The target was an AMP-binding enzyme C-terminal domain-containing protein from Endopterygota.

Target sequence: MAASTRAVSPTELENLILEIEGIIDAAVVGVPDDLAGEVPRAYVVTKPGQNLNEEDIQKFVSSKVTHYKKLAGGVKFINSIPRNPSGKILRNELKIQHS

Starting antibody Fv, numbered sequentially along each chain: VH: QVQLVQSGAEVKKPGSSVKVSCKASGGDIYFFRISWVRQAPGQGLEWMGWIVRISDSTNYAQKFQGRVIITADESSNTAYMELNSLKSEDTAVYYCAKVRVEYDRLNPGGASIYLDIWGQGTMVTVSS VL: DIVLTQTPLSLPVSLGDQASISCRSSQSVLLSDGNSFLHWYLQKPGQSPKLLIYKVSNRFSGVPDRFSGSGSGTDFTLKISRVEAEDLGVYFCSQSDHDLRITFGAGTKLELK

Folding the sequences together gives this model.
Amino acid sequence: MAASTRAVSPTELENLILEIEGIIDAAVVGVPDDLAGEVPRAYVVTKPGQNLNEEDIQKFVSSKVTHYKKLAGGVKFINSIPRNPSGKILRNELKIQHS
Amino acid sequence: QVQLVQSGAEVKKPGSSVKVSCKASGGDIYFFRISWVRQAPGQGLEWMGWIVRISDSTNYAQKFQGRVIITADESSNTAYMELNSLKSEDTAVYYCAKVRVEYDRLNPGGASIYLDIWGQGTMVTVSS
Amino acid sequence: DIVLTQTPLSLPVSLGDQASISCRSSQSVLLSDGNSFLHWYLQKPGQSPKLLIYKVSNRFSGVPDRFSGSGSGTDFTLKISRVEAEDLGVYFCSQSDHDLRITFGAGTKLELK
């Protein structure tokens, strides 16, 4: 079975997700996938009281990207995205803490 | 990329209503905020209000409260602005624009809001 | 309600001049990270307005680096280091309040002498 290895920019997907009304913060990381090798997963922080679910985010992203850039690793809603003092997203901490 | 295309120019009589459409392409209006802004001939920009469908929220400028109705139809991907009880002072170009919101990560009640994509404008002339 | 006061209302220039446009807000509005809500738009003759600068100093995509924004609190400035013909038009500053209600300045017309 051949795995797909197309490159995906986490920043491109993060910027798209941030266009959705009610998203405060977003981070995208690659997670393991049996067929594709690695697929993108989004971690999102929403404004309190928003009626926003994974299906909404998946619908928005899939309408704007090619199939291999879709969020095949799913969407997780978390309280905050870990960042260093300069504001850079600590992507490896996301993979470890919220796998 | 998102584009906004508005309905054509209209001539209206005082006391009537106008409904301007704003069709989006390259994005689903359900997920972003649409604002309406008008500009009378030779004048500046005047904010009228906005709608965001995903949160079922609208907000209108006080000047237009009670006369303006802003709606959006997800199935046609189109936003609408209806202005009732027209007066000659309502003669203007009416713009729709996509709103970009950047929330304060530490205090989500705070946000920065700006208009990144604008429609081409719709001239509405109110004359007897 | 926020009131934005632009000066000057008309700014005659020669091509190649430096231009400076002021916007003063009746209220100081800051995010927790110190960023401000003030934005700049350019409306070229016969066109719809376009975003130029967002959050005081960030140039929007495709905006040349001869445009710069600065300021804090209630006082903000847009500068053009060398005016070109394509820069002519009306410049508007804009701000929003806590309810995301938008206010525009009256505009500054940048025009040839």
């Amino acid at each position: 079975m051949a795995a797909s290895t197309r490159a995906v920019s986490p920043t491109e997907l993060e910027n798209l997700i941030l266009e959705i009304e009610g998203i405060i913060d977003a981070a995208v990381v690659g997670v393991p996938d049996d067929l594709a090798g690695e697929v993108p997963r989004a971690y999102v922080v929403t404004k309190p009281g928003q009626n926003l679910n994974e299906e909404d985010i998946q619908k928005f992203v899939s309408s704007k990207v090619t199939h291999y850039k879709k969020l095949a690793g799913g969407v997780k809603f978390i309280n905050s995205i870990p960042r260093n003092p300069s504001g850079k997203i600590l992507r490896n901490e996301l993979k470890i803490q919220h796998s | 990329q998102v584009q906004l295309v508005q309905s054509g120019a209209e001539v209206k009589k005082p006391g009537s209503s106008v409904k301007v459409s704003c069709k989006a392409s390259g994005g689903d209006i359900y997920f972003f905020r649409i604002s309406w802004v008008r500009q009378a001939p030779g004048q500046g920009l005047e904010w009228m209000g906005w709608i965001v469908r995903i949160s079922d929220s609208t907000n209108y400028a006080q000047k237009f409260q009670g006369r303006v109705i802003i709606t959006a139809d997800e199935s046609s991907n189109t936003a609408y602005m209806e202005l009732n009880s027209l007066k000659s002072e309502d003669t203007a170009v009416y713009y729709c624009a996509k709103v970009r919101v950047e929330y304060d990560r530490l205090n989500p009640g705070g946000a920065s809001i700006y208009l990144d994509i604008w429609g081409q404008g719709t001239m509405v002339t109110v004359s007897s | 309600d926020i009131v934005l006061t632009q000066t000057p209302l008309s700014l005659p220039v020669s091509l190649g001049d430096q231009a400076s446009i002021s916007c003063r807000s009746s209220q100081s509005v800051l995010l927790s990270d110190g960023n401000s809500f003030l934005h700049w738009y350019l409306q070229k003759p016969g066109q719809s307005p376009k975003l130029l600068i967002y959050k005081v100093s960030n140039r929007f995509s495709g905006v040349p680096d001869r445009f710069s924004g600065s300021g804090s609190g209630t006082d903000f400035t847009l500068k053009i280091s060398r005016v070109e013909a394509e820069d002519l038009g009306v410049y508007f500053c804009s701000q929003s309040d806590h309810d995301l209600r938008i206010t525009f300045g009256a505009g500054t017309k940048l025009e040839l002498k």

All structures and binding effects described here are model predictions, and experiments might show something different.

## Variant 1: VH F31H

With F31H in CDR-H1, the modelled interface deteriorated. VH Phe31 had packed against target Ile20, Asp56, Lys59 and Phe60, while its backbone hydrogen-bonded to that of target Glu21. The histidine variant could not be placed confidently on the target. Its smaller, more polar ring was probably a poor substitute on this partly hydrophobic surface.

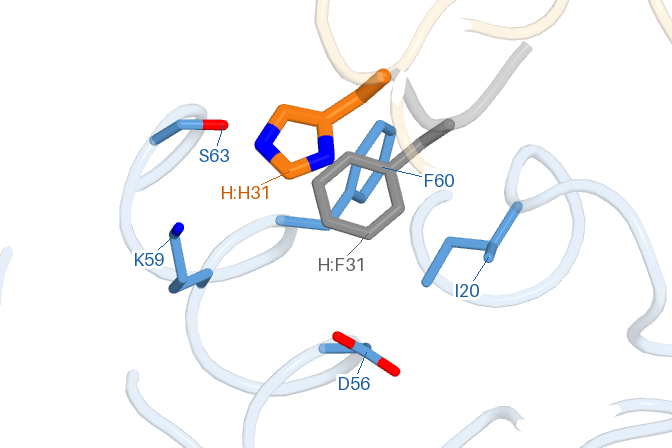
VH F31H beside target Ile20, Asp56, Lys59 and Phe60, with the old side chain in gray, the new one in orange and target residues in blue. Here and below, any dashes link polar atoms that lie close in one sampled model; some don't hold up in repeat predictions, and the text doesn't count them.

## Variant 2: VH F31M

The modelled interface also deteriorated with F31M, and the starting sequence remained the working design. Methionine is hydrophobic but flexible, and again no reliable pose emerged. Hydrophobicity alone therefore seemed insufficient to replace the flat, rigid phenyl ring.

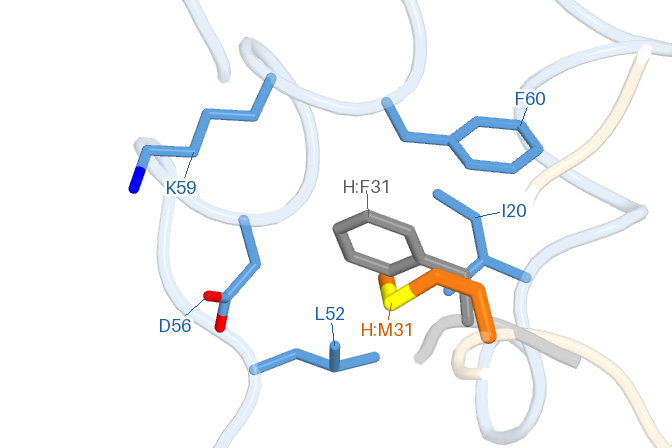
VH F31M with target Ile20, Leu52, Asp56, Lys59 and Phe60.

## Variant 3: VL L100E

L100E in CDR-L3 greatly improved the modelled interface, and this variant became the working design. VL Leu100 had made no lasting contact with the target, whereas glutamate formed a salt bridge with Lys47 in a target loop. This new charge pair plausibly explained the gain, which came even though VH Phe31 lost its packing on target Ile20.

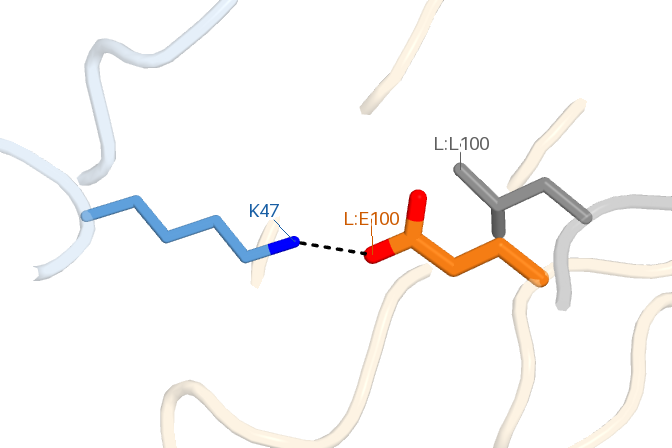
VL L100E with target Lys47.

## Variant 4: VH Y103W

Y103W in CDR-H3 caused the modelled interface to deteriorate and was not kept. VH Tyr103 had hydrogen-bonded to target Glu21 and lain against Gly22, Ile24 and Lys47. Tryptophan retained the packing on Ile24 and Lys47 but lost both Glu21 and Gly22. The site appeared to suit tyrosine's ring and hydroxyl better than a bulkier aromatic group.

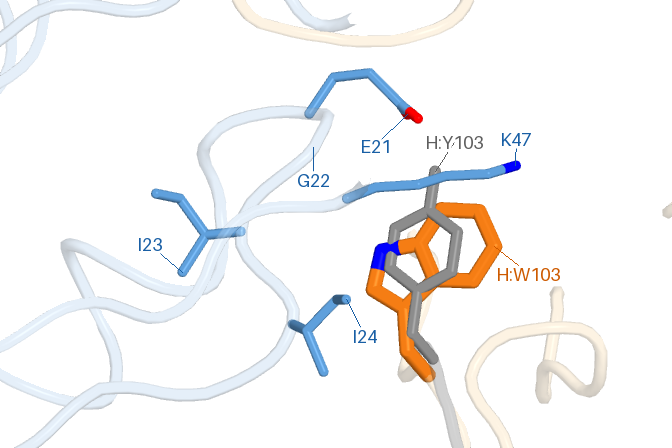
VH Y103W with target Glu21, Gly22, Ile23, Ile24 and Lys47.

## Variant 5: VH D28S, F31K and I54L

When D28S, F31K and I54L were combined, the modelled interface deteriorated severely, and none was retained. In the working design, VH Asp28 formed a salt bridge with target Lys59, VH Phe31 rested on target Asp56 and Phe60, and VH Ile54 in CDR-H2 packed against target Glu21 and Leu52. The variant had no dependable pose. Removing an acid, replacing a ring with a positive charge and shifting an aliphatic branch could each have contributed, but their effects could not be separated.

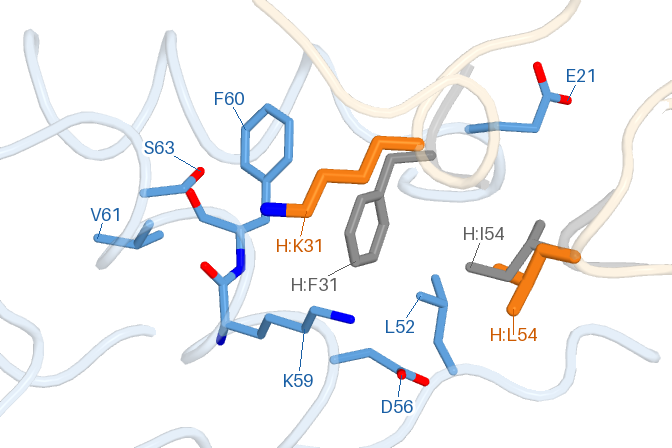
VH F31K and I54L, with the variant laid onto the earlier design's pose, near target Glu21, Leu52, Asp56, Lys59 and Phe60.

## Variant 6: VH F31I

F31I produced a large deterioration of the modelled interface and was discarded. Isoleucine preserved the backbone hydrogen bond to target Glu21 and the contact with Phe60, but left Asp56 and packed on Glu19 and Ile20 instead. Its neighbours shifted too: VH Asp28 gained a salt bridge to target Lys64, VH Gly26 lost its hydrogen bond to that lysine, and VH Ile54 moved from target Glu21 to Ile20. Together with the histidine and methionine results, this suggested that position 31 needed the particular shape of a nonpolar aromatic ring.

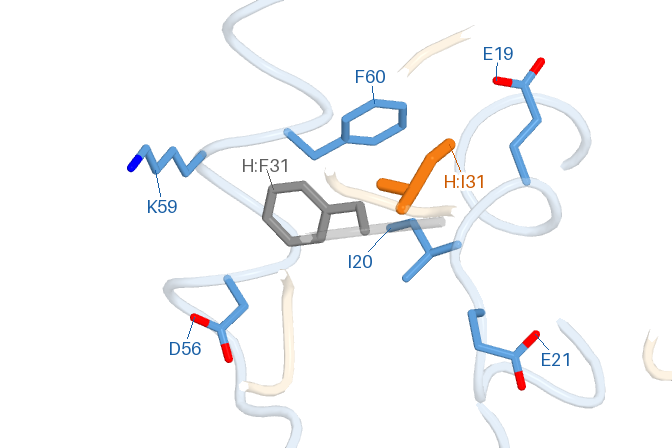
VH F31I with target Glu19, Ile20, Glu21, Asp56, Lys59 and Phe60.

## Variant 7: VH V101T

The modelled interface improved with V101T in CDR-H3, which joined VL L100E in the working design. VH Val101 had only grazed target Glu21, but threonine hydrogen-bonded to it. Exchanging a methyl group for a hydroxyl probably gave the acid a polar partner with little change in bulk. Elsewhere, VH Arg100 came to pack on target Glu19, and VH Gly26 lost its hydrogen bond to target Lys64.

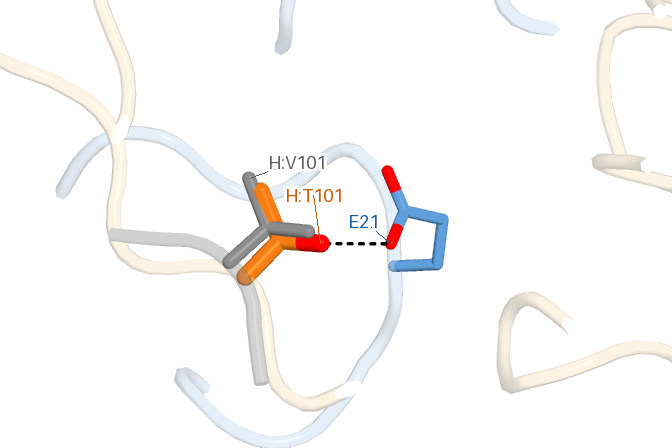
VH V101T with target Glu21.

## Variant 8: VH S112T

S112T in CDR-H3 left the modelled interface essentially unchanged and was not adopted. Neither serine nor threonine touched the target consistently, so the extra methyl group presumably had little to act on. VH Tyr103 gained packing on target Ile23 and VH Ile54 lost its contact with target Glu21, without evident net effect.

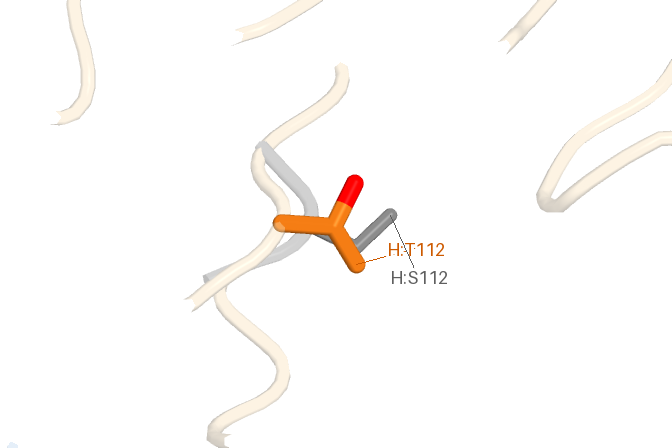
VH S112T, with no target residue close enough to be drawn.

## Variant 9: VH T101K

After T101K the modelled interface deteriorated sharply, so threonine stayed. Lysine might have seemed a natural partner for target Glu21, but it only packed against that residue and hydrogen-bonded instead to the backbone of target Leu18 and Ile20. VH Ile54 lost its backbone hydrogen bond with target Asn51, and like charges drew together: VH Arg33 with target Lys47, and VL Glu100 with target Glu21. The long side chain apparently disturbed a site that was suited to a short hydrogen-bond donor.

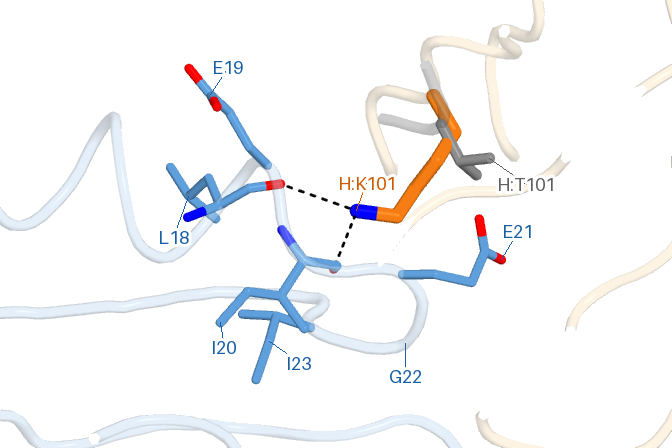
VH T101K with target Leu18, Glu19, Ile20, Glu21, Gly22 and Ile23.

## Variant 10: VH F32L

A large deterioration of the modelled interface followed F32L in CDR-H1, and the edit was dropped. VH Phe32 had only brushed target Glu21, and leucine made similarly faint contact with Glu19 and Glu21, so direct contacts explained little. Among the shifts elsewhere, VH Ile54 lost its backbone hydrogen bond with target Asn51, and VH Arg100 left target Glu19. The ring may have helped to hold the surrounding binder loops in position.

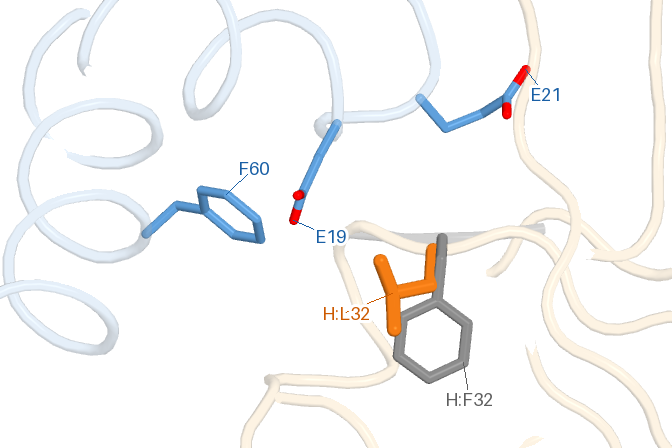
VH F32L with target Glu19, Glu21 and Phe60.

## Variant 11: VH F32Y, VH G110I and VL F37Y

Together, VH F32Y, VH G110I and VL F37Y improved the modelled interface, and all three entered the working design. VH Tyr32 packed against Phe60 on a target helix, an aromatic contact that Phe32 had not made. VH position 110 in CDR-H3 and VL position 37 in CDR-L1 had no persistent target contact before or after. The new packing was the most visible explanation, but the other edits could have acted through loop conformation, and none could be credited individually.

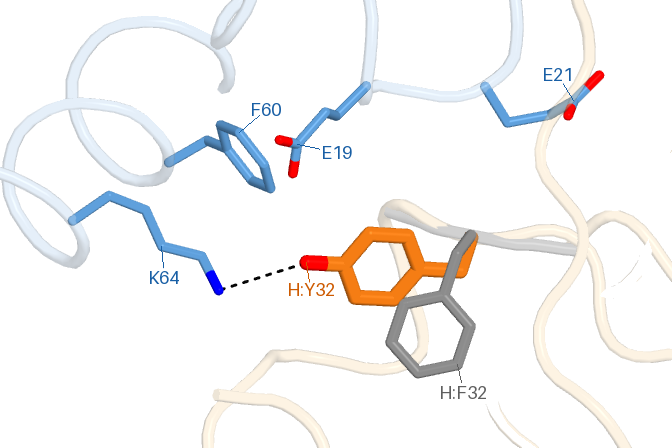
VH F32Y with target Glu19, Glu21, Phe60 and Lys64.

## Variant 12: VH Y32R

The modelled interface deteriorated on introducing Y32R, and tyrosine was retained. Arginine still packed on target Phe60 and added a salt bridge to Glu19 and a hydrogen bond to its backbone. However, it also brought positive charge close to target Lys64, while VH Asp28 switched its salt bridge from target Lys59 to Lys64. Repulsion may have offset the added bonds, and the shared outcome with leucine suggested that an aromatic ring mattered at this position.

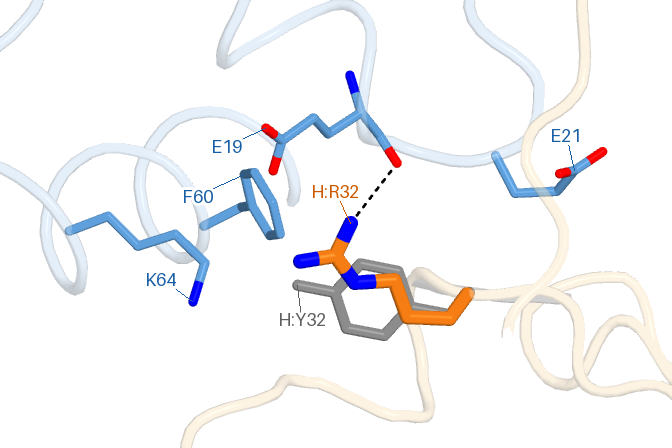
VH Y32R with target Glu19, Glu21, Phe60 and Lys64.

## Variant 13: VH Y103R

With Y103R, the modelled interface deteriorated greatly, and the working design stood. Arginine kept the packing on target Ile24 and hydrogen-bonded to the backbone of Ile23, but gave up tyrosine's contacts with Glu21, Gly22 and Lys47. VH Arg105 also stopped packing on target Asp25 and Arg83, and VL Glu100 lost its salt bridge to target Lys47. As with tryptophan, the hydrogen bond to Glu21 disappeared, and the wider losses suggested that tyrosine also helped to seat neighbouring residues.

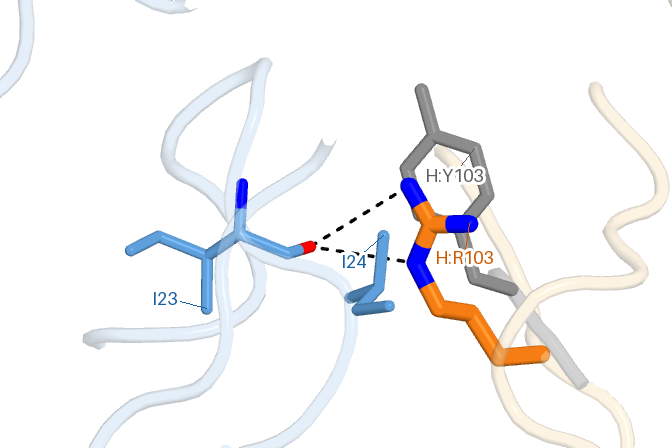
VH Y103R, with the old binder laid onto the new pose, near target Ile23 and Ile24.

## Variant 14: VL D99S

D99S in CDR-L3 made no appreciable difference to the modelled interface and was not carried forward. Although adjacent to VL Glu100, neither aspartate nor serine engaged the target steadily. The benefit of acid in this loop thus seemed to depend on reaching target Lys47, rather than on overall charge.

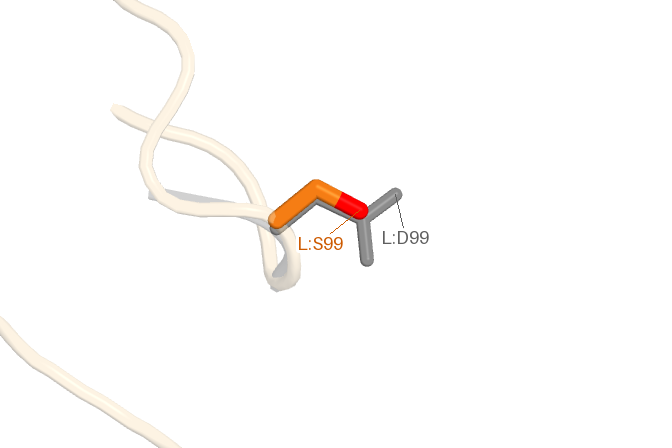
VL D99S, with no target residue near enough to be shown.

## Variant 15: VH Y30L, R33Y and I54G

The combination of Y30L, R33Y and I54G made the modelled interface deteriorate markedly and was set aside. VH Tyr30 had lightly touched target Asn51 and Asp56, and VH Arg33 had formed a salt bridge with target Glu21. VH Ile54 had packed along target Gln50, Asn51 and Leu52, hydrogen-bonding to Asn51 through its backbone. No confident placement was found for the variant. Losing the charge at position 33 or the side chain at position 54 offered plausible causes, although no edit was isolated.

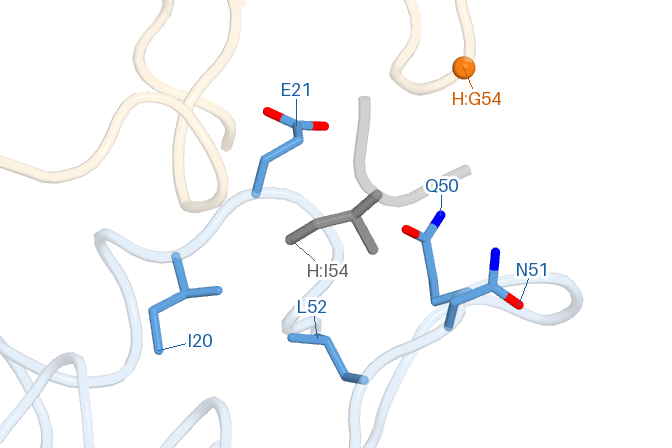
VH I54G, with the variant laid onto the earlier design's pose, near target Ile20, Glu21, Gln50, Asn51 and Leu52.

## The resulting design

The best design overall was variant 11, carrying VH F32Y, V101T and G110I with VL F37Y and L100E. Its interface was confidently modelled and greatly improved over the start.

Final sequence: VH: QVQLVQSGAEVKKPGSSVKVSCKASGGDIYFYRISWVRQAPGQGLEWMGWIVRISDSTNYAQKFQGRVIITADESSNTAYMELNSLKSEDTAVYYCAKVRTEYDRLNPGIASIYLDIWGQGTMVTVSS VL: DIVLTQTPLSLPVSLGDQASISCRSSQSVLLSDGNSYLHWYLQKPGQSPKLLIYKVSNRFSGVPDRFSGSGSGTDFTLKISRVEAEDLGVYFCSQSDHDERITFGAGTKLELK

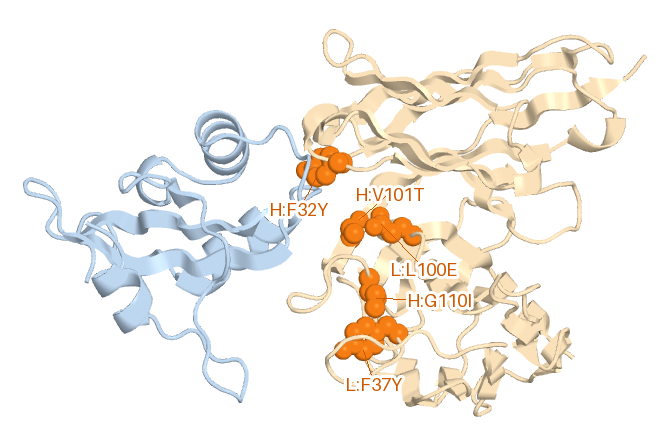
The whole final complex, with the target in pale blue, the binder in pale orange and side chains that differ from the start as orange spheres.

The predictions favored a binder that surrounded target Glu21 with well-placed polar partners: arginine at VH 33, a short hydroxyl-bearing threonine at VH 101 and tyrosine at VH 103. Beside this centre, they favored aromatic rings against target Phe60, with phenylalanine at VH 31 and tyrosine at VH 32, and a glutamate at VL 100 to meet target Lys47.

The modelled interface was completed by VH Asp28 pairing with target Lys59 and VH Ile54 lying along the loop around target Asn51, though neither was edited alone. The unedited VH Arg105 and Pro108 met target Asp25 and Ile24, respectively.

The predictions disfavored replacing the rings at VH 31 and 32 with aliphatic side chains, or exchanging VH Tyr103 for a larger ring. They also disfavored long basic residues at VH 32, 101 and 103, where new bonds did not make up for the fit that was lost, despite the acidic target residues nearby.